Engineer: The target is a Planctomycetota lipid A biosynthesis acyltransferase: MRLAPNGQGRAAGGGLDHKLSACGGHGKRSLGVLNGPGSLLSSCCKPGTALVQRCRPWQNASRSGTKPQRRNATVRVVHYAAYLVVRSFVCVLQALRMETCQVVTAGLATLFADVFKIRRAVIDDNLRHAFPEMPERERRQVVWRMWNHLFTLIVEIAHAPRKIHDTNWRDFLVLHNADTLTRLGLGDRPIVIVSAHFGNFEMAGYLLAILGFPTYTVARTLDNPYIDAFLNRFRSRTGQHMIPKRGGYDQIVEVLARGRIMTFLADQYAGSKGCFVEFFGRPASTHKAIALFALANDAPLVVGYARRQKRPLHYDLVIESVADPRSGEEHVSSVPGLTQWYTRELERVIRAAPDQYWWIHRRWKDTRPAKKRQKQAA

The starting minibinder has 66 residues: DDEEDERDIELLVENGRPYPREAKRQGGPAERKLRRLIRREFDEEEDDEGDFWGLMWRILEELFLR

Modelled complex:
């Protein structure tokens, strides 16, 4: 951690209540411009209404603008029926004891990993390249444990709302380096958190919000709008704010301008025009926008995650490392440098618990023209 | 042009370092270009797999719908 001795930690001044009020803090506020005083997030003084006053915004506009264009009524019925099935399934999971759920997840893992071998070619290719010395028997065990982990993640989402609260979270979480995020949060700079589909990546932002660090998190919208709404109700339950990937740019700019916390998952393939960095020894296309947002807004970039402990619903919530644009270090001097840096940090995290990573994703597509690949590799 | 845009992004970041909000408000050509480039990089979508939930849903559809 290198946030120089800048006075963030010295913010004896009232930084705390500003986190809760989330306003710019001066009655008239710097209106969409953040000042540390008004709030943890800025602009609040709890007229709490700063967003409400301008709010119409993303919730209304995006919804009403295109909905009346008719949708196929059959598609809506199928989507709603699928939603009801999903919701009933979640209700069943909620009614079962965790021990019973673990038997179910183990059964599903065996079906997906060993019987149906779902996406096995992709998973095997990923694991062979990431761990070339791993014996095939051990790799099969990692595949099984990965599927069990992913199904356990779903069970945890179903159980968490009833079991983890702002009054008992200490029974479920071990915090690592939380003082780093606290110091950054007392300042008025925005914070960019980067994570991967590692551990319970759906719980990480949920848990941060329970701890008093509500984040704005980017996620793609699901095709089924009823399931999408259901998932986002869970995600937002504790104060996390979801920003849709499509059309979310202006919201991200506003979040960063107000000195708030912005979270991205940074481990998806970013297309032939992405930033190719080394990830497990292979060039991997990575989104440039994350580093651009951090550098252009003078925002510290924090690598964090929620690693599951031995028991379900129990996590290490970790602030792994920080890259501060003000440090002058080489890795914050360019978009490729910062992108490579956090990708290497995420790799190190995944290597410590590879069965908690989503190896089902085609992360390594080599779609760039050969000329560009050669230039990047040099 | 893609290489030119990448160079422009690097130059703006290196030469200006994260610039103050007041400078952004001036709306100069460099600032407008930087905003356009960041927006383009953020809006770029090329992966046909979607996110985790979308991928899982397609797997289930293929498994049960054949």
């Amino acid at each position: 951690m290198r946030l120089a001795p800048n006075g963030q930690g010295r913010a004896a001044g009232g930084g705390l209540d500003h986190k809760l009020s989330a306003c710019g803090g001066h009655g008239k506020r710097s209106l969409g411009v953040l000042n540390g005083p008004g709030s943890l997030l800025s602009s609040c003084c709890k007229p709490g209404t700063a967003l409400v006053q301008r709010c119409r915004p993303w919730q209304n506009a995006s919804r009403s603008g295109t909905k009346p264009q008719r949708r196929n009524a059959t598609v809506r019925v199928v989507h709603y029926a699928a939603y009801l099935v999903v919701r009933s399934f979640v209700c069943v999971l909620q009614a079962l004891r965790m021990e019973t759920c673990q038997v179910v997840t183990a059964g599903l893992a065996t079906l997906f990993a060993d019987v149906f071998k779902i996406r096995r070619a992709v998973i095997d290719d990923n694991l062979r390249h990431a761990f070339p010395e791993m014996p095939e028997r051990e790799r099969r065990q990692v595949v099984w444990r990965m599927w069990n982990h992913l199904f356990t993640l779903i069970v945890e989402i179903a159980h968490a709302p009833r079991k983890i609260h702002d009054t008992n979270w200490r029974d479920f979480l071990v915090l690592h380096n939380a003082d780093t995020l606290t110091r950054l949060g007392l300042g008025d700079r925005p914070i960019v958190i980067v994570s991967a589909h590692f551990g319970n990546f759906e719980m990480a932002g949920y848990l941060l919000a329970i701890l008093g660090f509500p984040t704005y998190t980017v996620a793609r919208t699901l095709d089924n709008p009823y399931i999408d709404a259901f998932l986002n109700r869970f995600r937002s339950r504790t104060g996390q704010h979801m920003i849709p990937k499509r059309g979310g740019y202006d919201q991200i700019v506003e979040v960063l301008a107000r000195g708030r916390i912005m979270t991205f998952l940074a481990d998806q393939y970013a297309g032939s025009k992405g930033c190719f960095v080394e990830f497990f020894g292979r060039p991997a296309s990575t989104h440039k926008a994350i580093a651009l947002f951090a550098l252009a807004n003078d925002a510290p970039l924090v690598v964090g995650y929620a690693r599951r402990q031995k028991r379900p619903l129990h996590y290490d919530l970790v602030i792994e490392s920080v890259a501060d644009p003000r440090s002058g270090e080489e890795h914050v001097s360019s978009v490729p440098g910062l992108t490579q840096w956090y990708t290497r940090e995420l790799e190190r995290v995944i290597r410590a618990a590879p069965d908690q990573y989503w190896w089902i994703h085609r992360r390594w597509k080599d779609t760039r023209p050969a000329k560009k690949r050669q230039k990047q590799a040099a | 042009d893609d290489e030119e845009d990448e160079r422009d992004i690097e130059l703006l970041v290196e030469n200006g370092r994260p610039y103050p909000r007041e400078a952004k408000r001036q709306g100069g050509p460099a600032e407008r270009k930087l905003r356009r480039l960041i927006r383009r990089e953020f809006d770029e979508e090329e992966d046909d797999e979607g996110d985790f939930w979308g991928l899982m849903w397609r797997i289930l559809e293929e498994l049960f719908l054949r």

What is the site like?

Analyst: The binder's fourth helix sets Phe52 and Trp53 against a hydrophobic surface including target Leu150, Ile154 and Phe201. The acidic loop before it meets target arginines and a lysine, and the third helix covers target Tyr249 and Phe293. These structures and all binding effects, however believable, are computed rather than measured.

Engineer: What happens with p.Glu3Asp and p.Glu6Gln in the binder's first helix?

Analyst: Glu3 grazes target Lys371, and Glu6 forms a salt bridge with target Lys288. Predicted affinity is about the same. Neither replacement holds a contact, so the bridge seems dispensable.

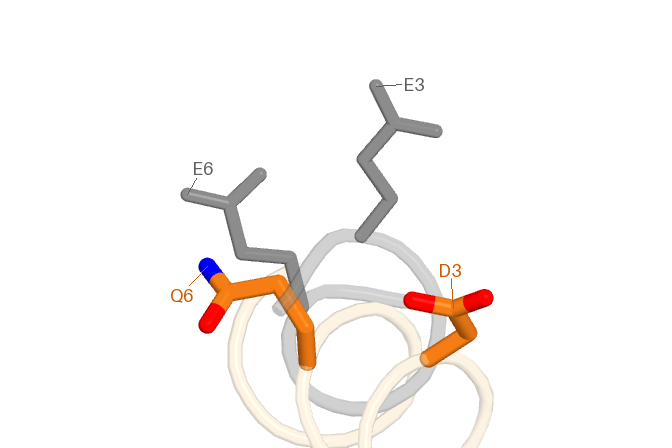
Mutations p.Glu3Asp and p.Glu6Gln, with old side chains gray and new ones orange; target residues, blue elsewhere, are too distant to appear. Dashes in these pictures mark polar contacts in a single prediction; some don't hold up in repeat predictions, and the text doesn't count them.

Engineer: And p.Glu44Asp, in the third helix?

Analyst: Glu44 only brushes target Lys245, Lys273 and His287. Predicted binding holds level. The binder shifts and Asp44 skims target Arg246, leaving either acid peripheral.

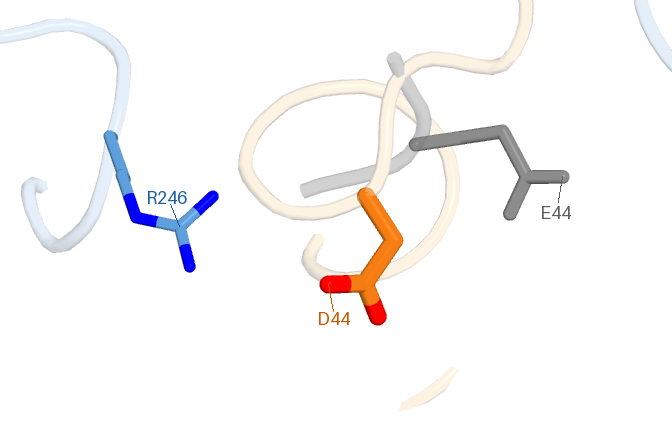
Mutation p.Glu44Asp beside target Arg246.

Engineer: What about p.Phe42Val in that helix?

Analyst: Phe42 nestles among target residues including Val218, Tyr249, Ile252 and Phe293. Predicted affinity barely moves. Valine reaches only target Lys245 and Arg246, but binder Glu31 and Leu34 shift onto target Tyr249, perhaps compensating.

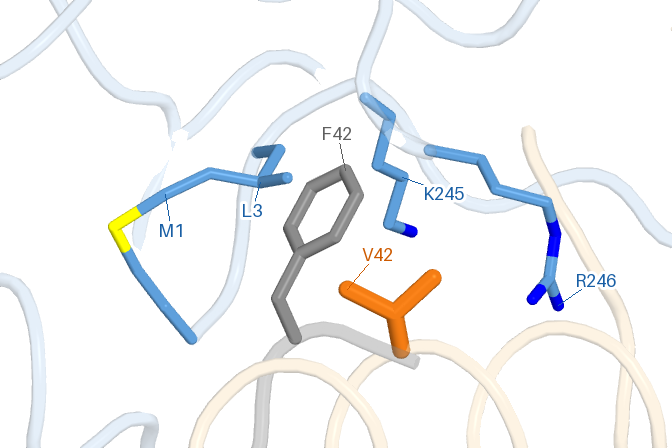
Mutation p.Phe42Val with target Lys245 and Arg246.

Engineer: What does p.Glu6Gln do alone?

Analyst: It removes the charge that pairs with target Lys288. Predicted binding is essentially unchanged. Gln6 finds no lasting partner, again suggesting that the bridge adds little.

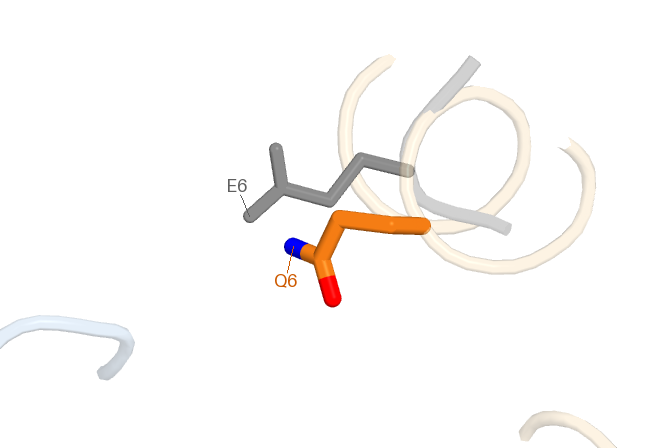
Mutation p.Glu6Gln, with no target residue nearby.

Engineer: How about p.Glu3Tyr with p.Phe42Tyr?

Analyst: Glu3 lies at the fringe, while Phe42 fills the pocket by target Ile252. This design has similar predicted affinity. Tyr3 makes no stable contact. Tyr42 keeps much of the packing and adds a hydrogen bond to the backbone of target Lys245, possibly offset by binder Glu46 losing its bonds to target Ser272.

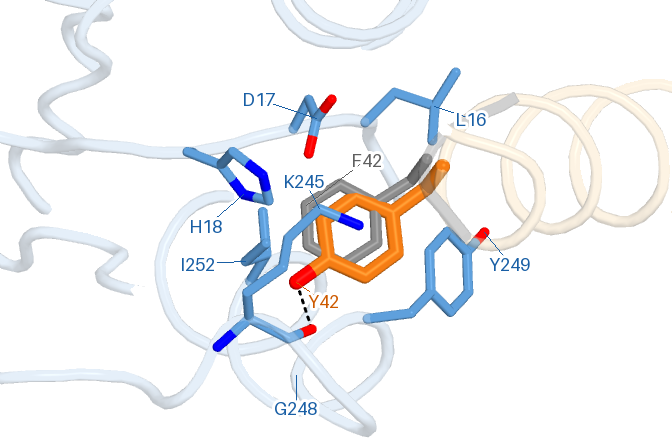
Mutation p.Phe42Tyr with target Lys245, Tyr249 and Ile252.

Engineer: And p.Ile38Val with p.Glu49Trp?

Analyst: Ile38, in the third helix, rests on target Tyr249, Leu292 and Phe293. Glu49, in the loop, bridges target Arg119 and Arg362 and hydrogen-bonds to target His361. Predicted binding is weaker. Val38 loses target Leu292, and Trp49 merely leans on target Arg119. Removing an acid from between arginines is a likely cost, though neither mutation is isolated.

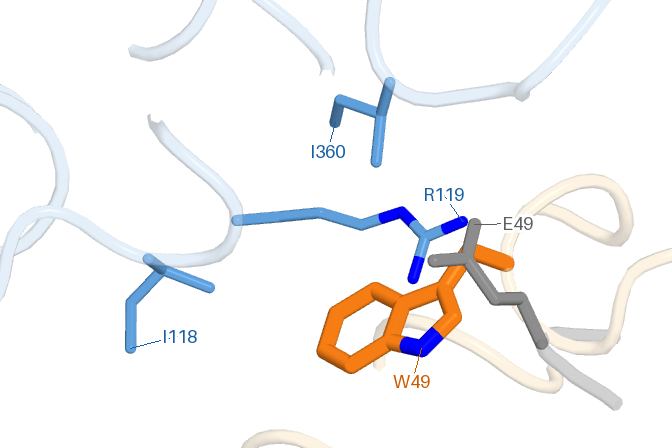
Mutation p.Glu49Trp with target Ile118, Arg119 and Ile360.

Engineer: What of p.Phe42Trp with p.Glu46Asp?

Analyst: Phe42 occupies its pocket, and the loop's Glu46 touches target Gly271 and hydrogen-bonds to target Ser272. There is little change in predicted affinity. Trp42 reaches target Phe264, while Asp46 pairs with target Arg220. The pocket apparently accepts varied sizes. The start remains the parent sequence.

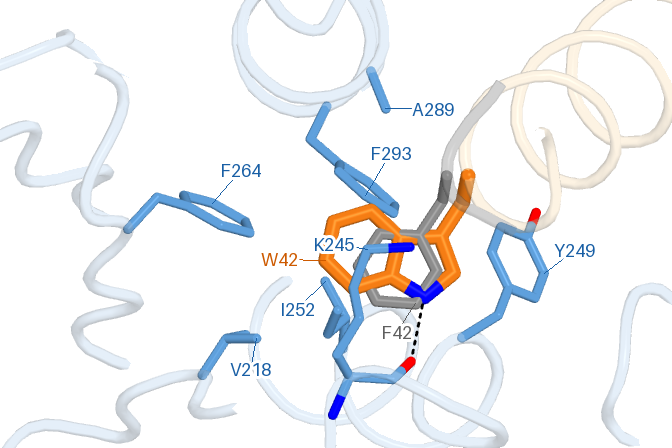
Mutation p.Phe42Trp with target Tyr249, Phe264 and Phe293.

Engineer: What about p.Arg17Leu with p.Leu63Asn?

Analyst: Arg17, in the second helix, has no regular partner, and Leu63, in the fourth, lies against target Phe112 and Phe116. Predicted affinity is higher, and this design becomes the parent sequence. Leu17 only grazes target Ser333 and Ser334, and Asn63 meets target Ile118. As the binder shifts, its Pro20 settles on target Leu295 and its Phe64 on target Phe112. That repacking may explain the gain, but neither mutation can be credited alone.

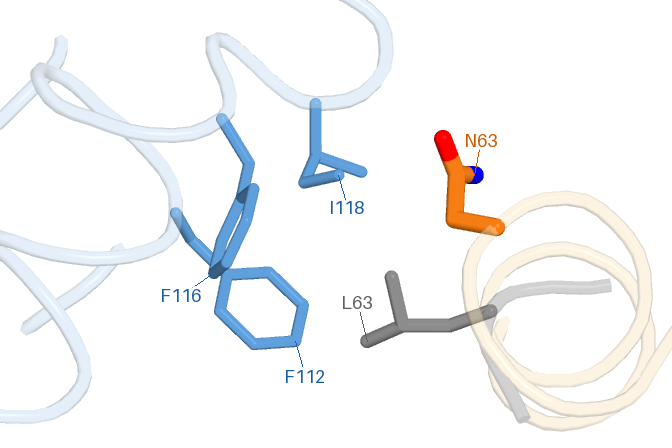
Mutation p.Leu63Asn with target Phe112, Phe116 and Ile118.

Engineer: And p.Pro20Ile, in the second helix?

Analyst: Pro20 now touches target Leu295 and Ala296. Predicted binding is much stronger, so the mutation joins the parent sequence. Ile20 keeps both partners, binder Leu17 comes to rest on target Leu295 and Pro325, and binder Val13 forms a backbone hydrogen bond with target Val335. Isoleucine offers hydrophobic bulk and the backbone amide hydrogen that proline lacks, which may seat the helix better.

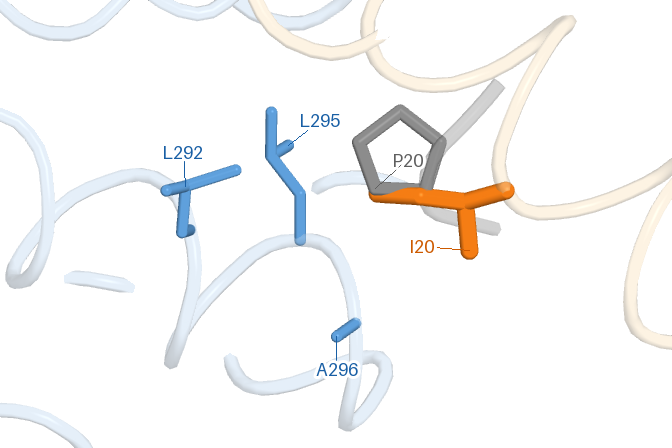
Mutation p.Pro20Ile with target Leu292, Leu295 and Ala296.

Engineer: How does p.Glu4Asp fare?

Analyst: Glu4, in the first helix, has no persistent target contact. Predicted affinity stays near that of the parent sequence. Asp4 has none either, which probably explains why.

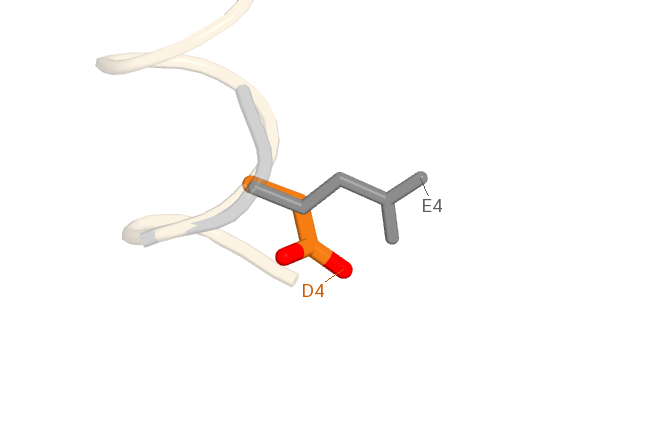
Mutation p.Glu4Asp, with no target residue in range.

Engineer: And p.Glu14His, further along that helix?

Analyst: Glu14 lightly touches target Ser334. Predicted binding is comparable. Histidine makes the same glancing contact, suggesting that charge matters little here.

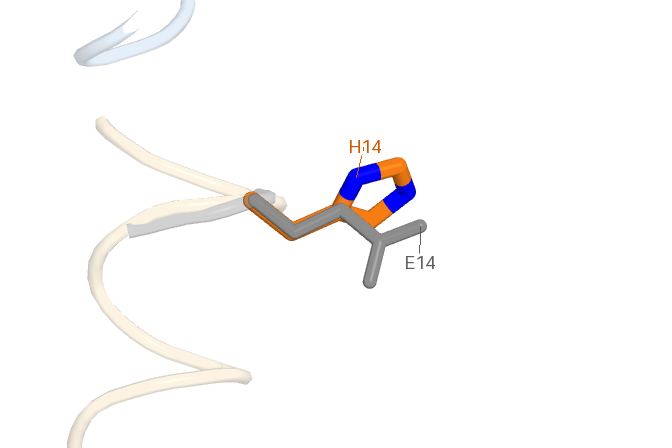
Mutation p.Glu14His, with no target residue close enough to draw.

Engineer: What happens with p.Phe52Leu?

Analyst: Phe52 sits among target Leu150, Phe201, Trp358 and Ile360. Predicted affinity is about level. Leucine retains target Trp358 and meets target His197, Gln268 and His361. Binder Trp53 picks up target Phe201 and Trp358, perhaps covering for the missing ring.

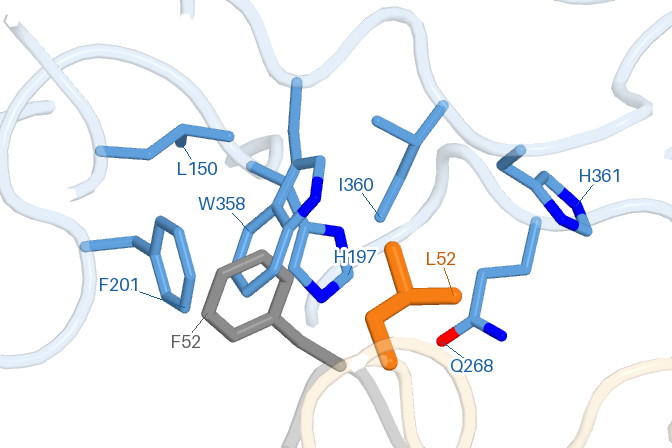
Mutation p.Phe52Leu with target His197, Phe201 and Trp358.

Engineer: What about p.Leu17Phe with p.Arg39Ala?

Analyst: Leu17 fits against target Leu295, Pro325, Val332 and Ser333. Arg39, in the third helix, lies on target Tyr249 and pairs with target Asp250. Predicted affinity is far lower. Phe17 keeps a backbone bond to target Ser333 but packs only against target Pro325, while Ala39 still touches the tyrosine and loses the salt bridge. A poorly fitting ring, the lost charge or both could be responsible.

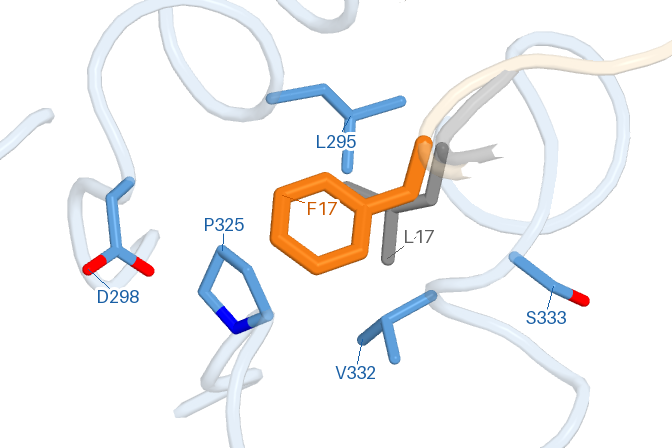
Mutation p.Leu17Phe with target Leu295, Pro325 and Val332.

Engineer: And p.Arg7Lys with p.Asn63His?

Analyst: Arg7, in the first helix, has no settled partner, and Asn63 touches target Ile118. Predicted binding scarcely differs. Lys7 stays free and His63 keeps that contact, so both seem adequate substitutes.

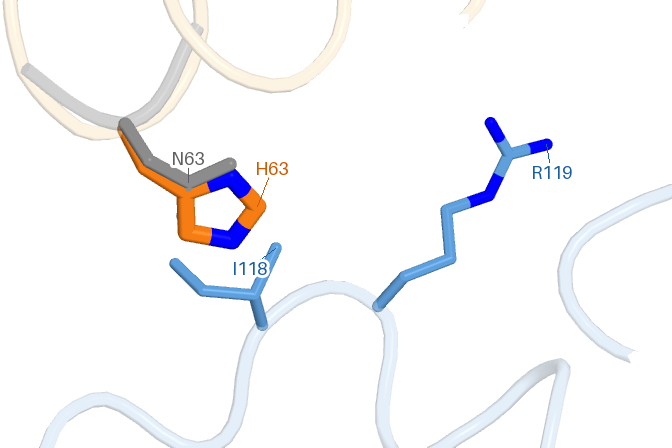
Mutation p.Asn63His with target Ile118 and Arg119.

Engineer: What does p.Glu46Arg do?

Analyst: In the parent sequence, Glu46 simply rests against target Gly271. Predicted affinity is much the same. Arginine skims that glycine and target Tyr269, Ala270 and His287, so this loop position apparently needs no acid.

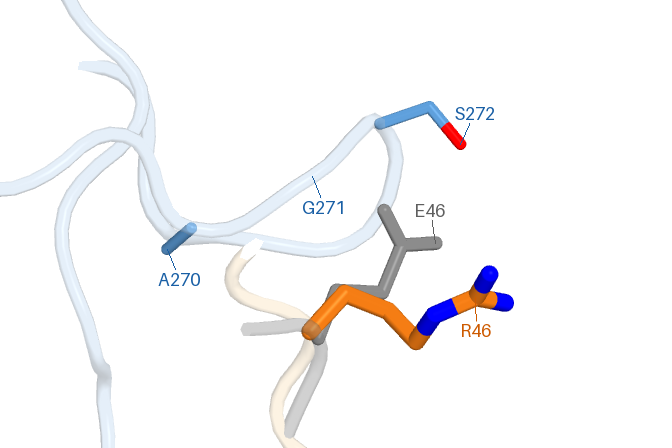
Mutation p.Glu46Arg with target Ala270, Gly271 and Ser272.

Engineer: Which design ranks best overall?

Analyst: The one carrying p.Arg17Leu, p.Pro20Ile and p.Leu63Asn. Its predicted binding is much stronger than the start's, and its interface is modelled with confidence. Its sequence is: DDEEDERDIELLVENGLPYIREAKRQGGPAERKLRRLIRREFDEEEDDEGDFWGLMWRILEENFLR

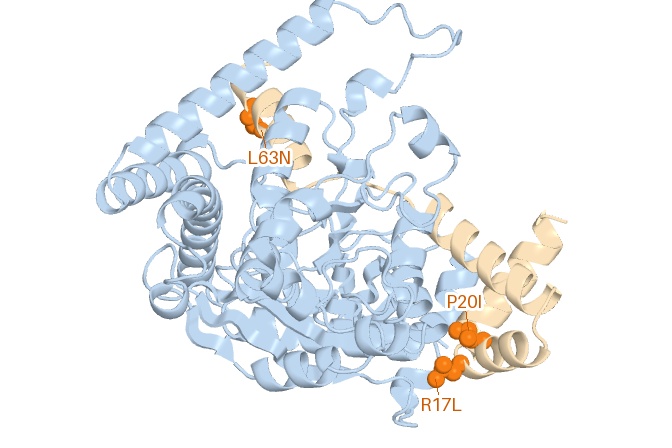
The final complex, with the target pale blue, the binder pale orange and side chains that differ from the start as orange spheres.

Engineer: What does this target want from a binder?

Analyst: The predictions favor aliphatic side chains at binder positions 17 and 20, against the patch around target Leu295, with the clearest evidence for isoleucine over proline at 20. They also favor keeping binder Ile38 on target Leu292 and Phe293, binder Arg39 beside target Asp250, and binder Glu49 between target Arg119 and Arg362. The evidence for those three and for position 17 comes from paired mutations.

The fourth helix presents a hydrophobic face, including Trp53, which also hydrogen-bonds to target Glu202 but is never varied. Binder position 52 accepts phenylalanine or leucine, and 42 accepts valine or an aromatic ring, while 3, 4, 6, 7, 14, 44 and 46 tolerate the substitutions tried. The combinations to avoid, given their weaker predicted binding, are valine at 38 with tryptophan at 49 and, above all, phenylalanine at 17 with alanine at 39.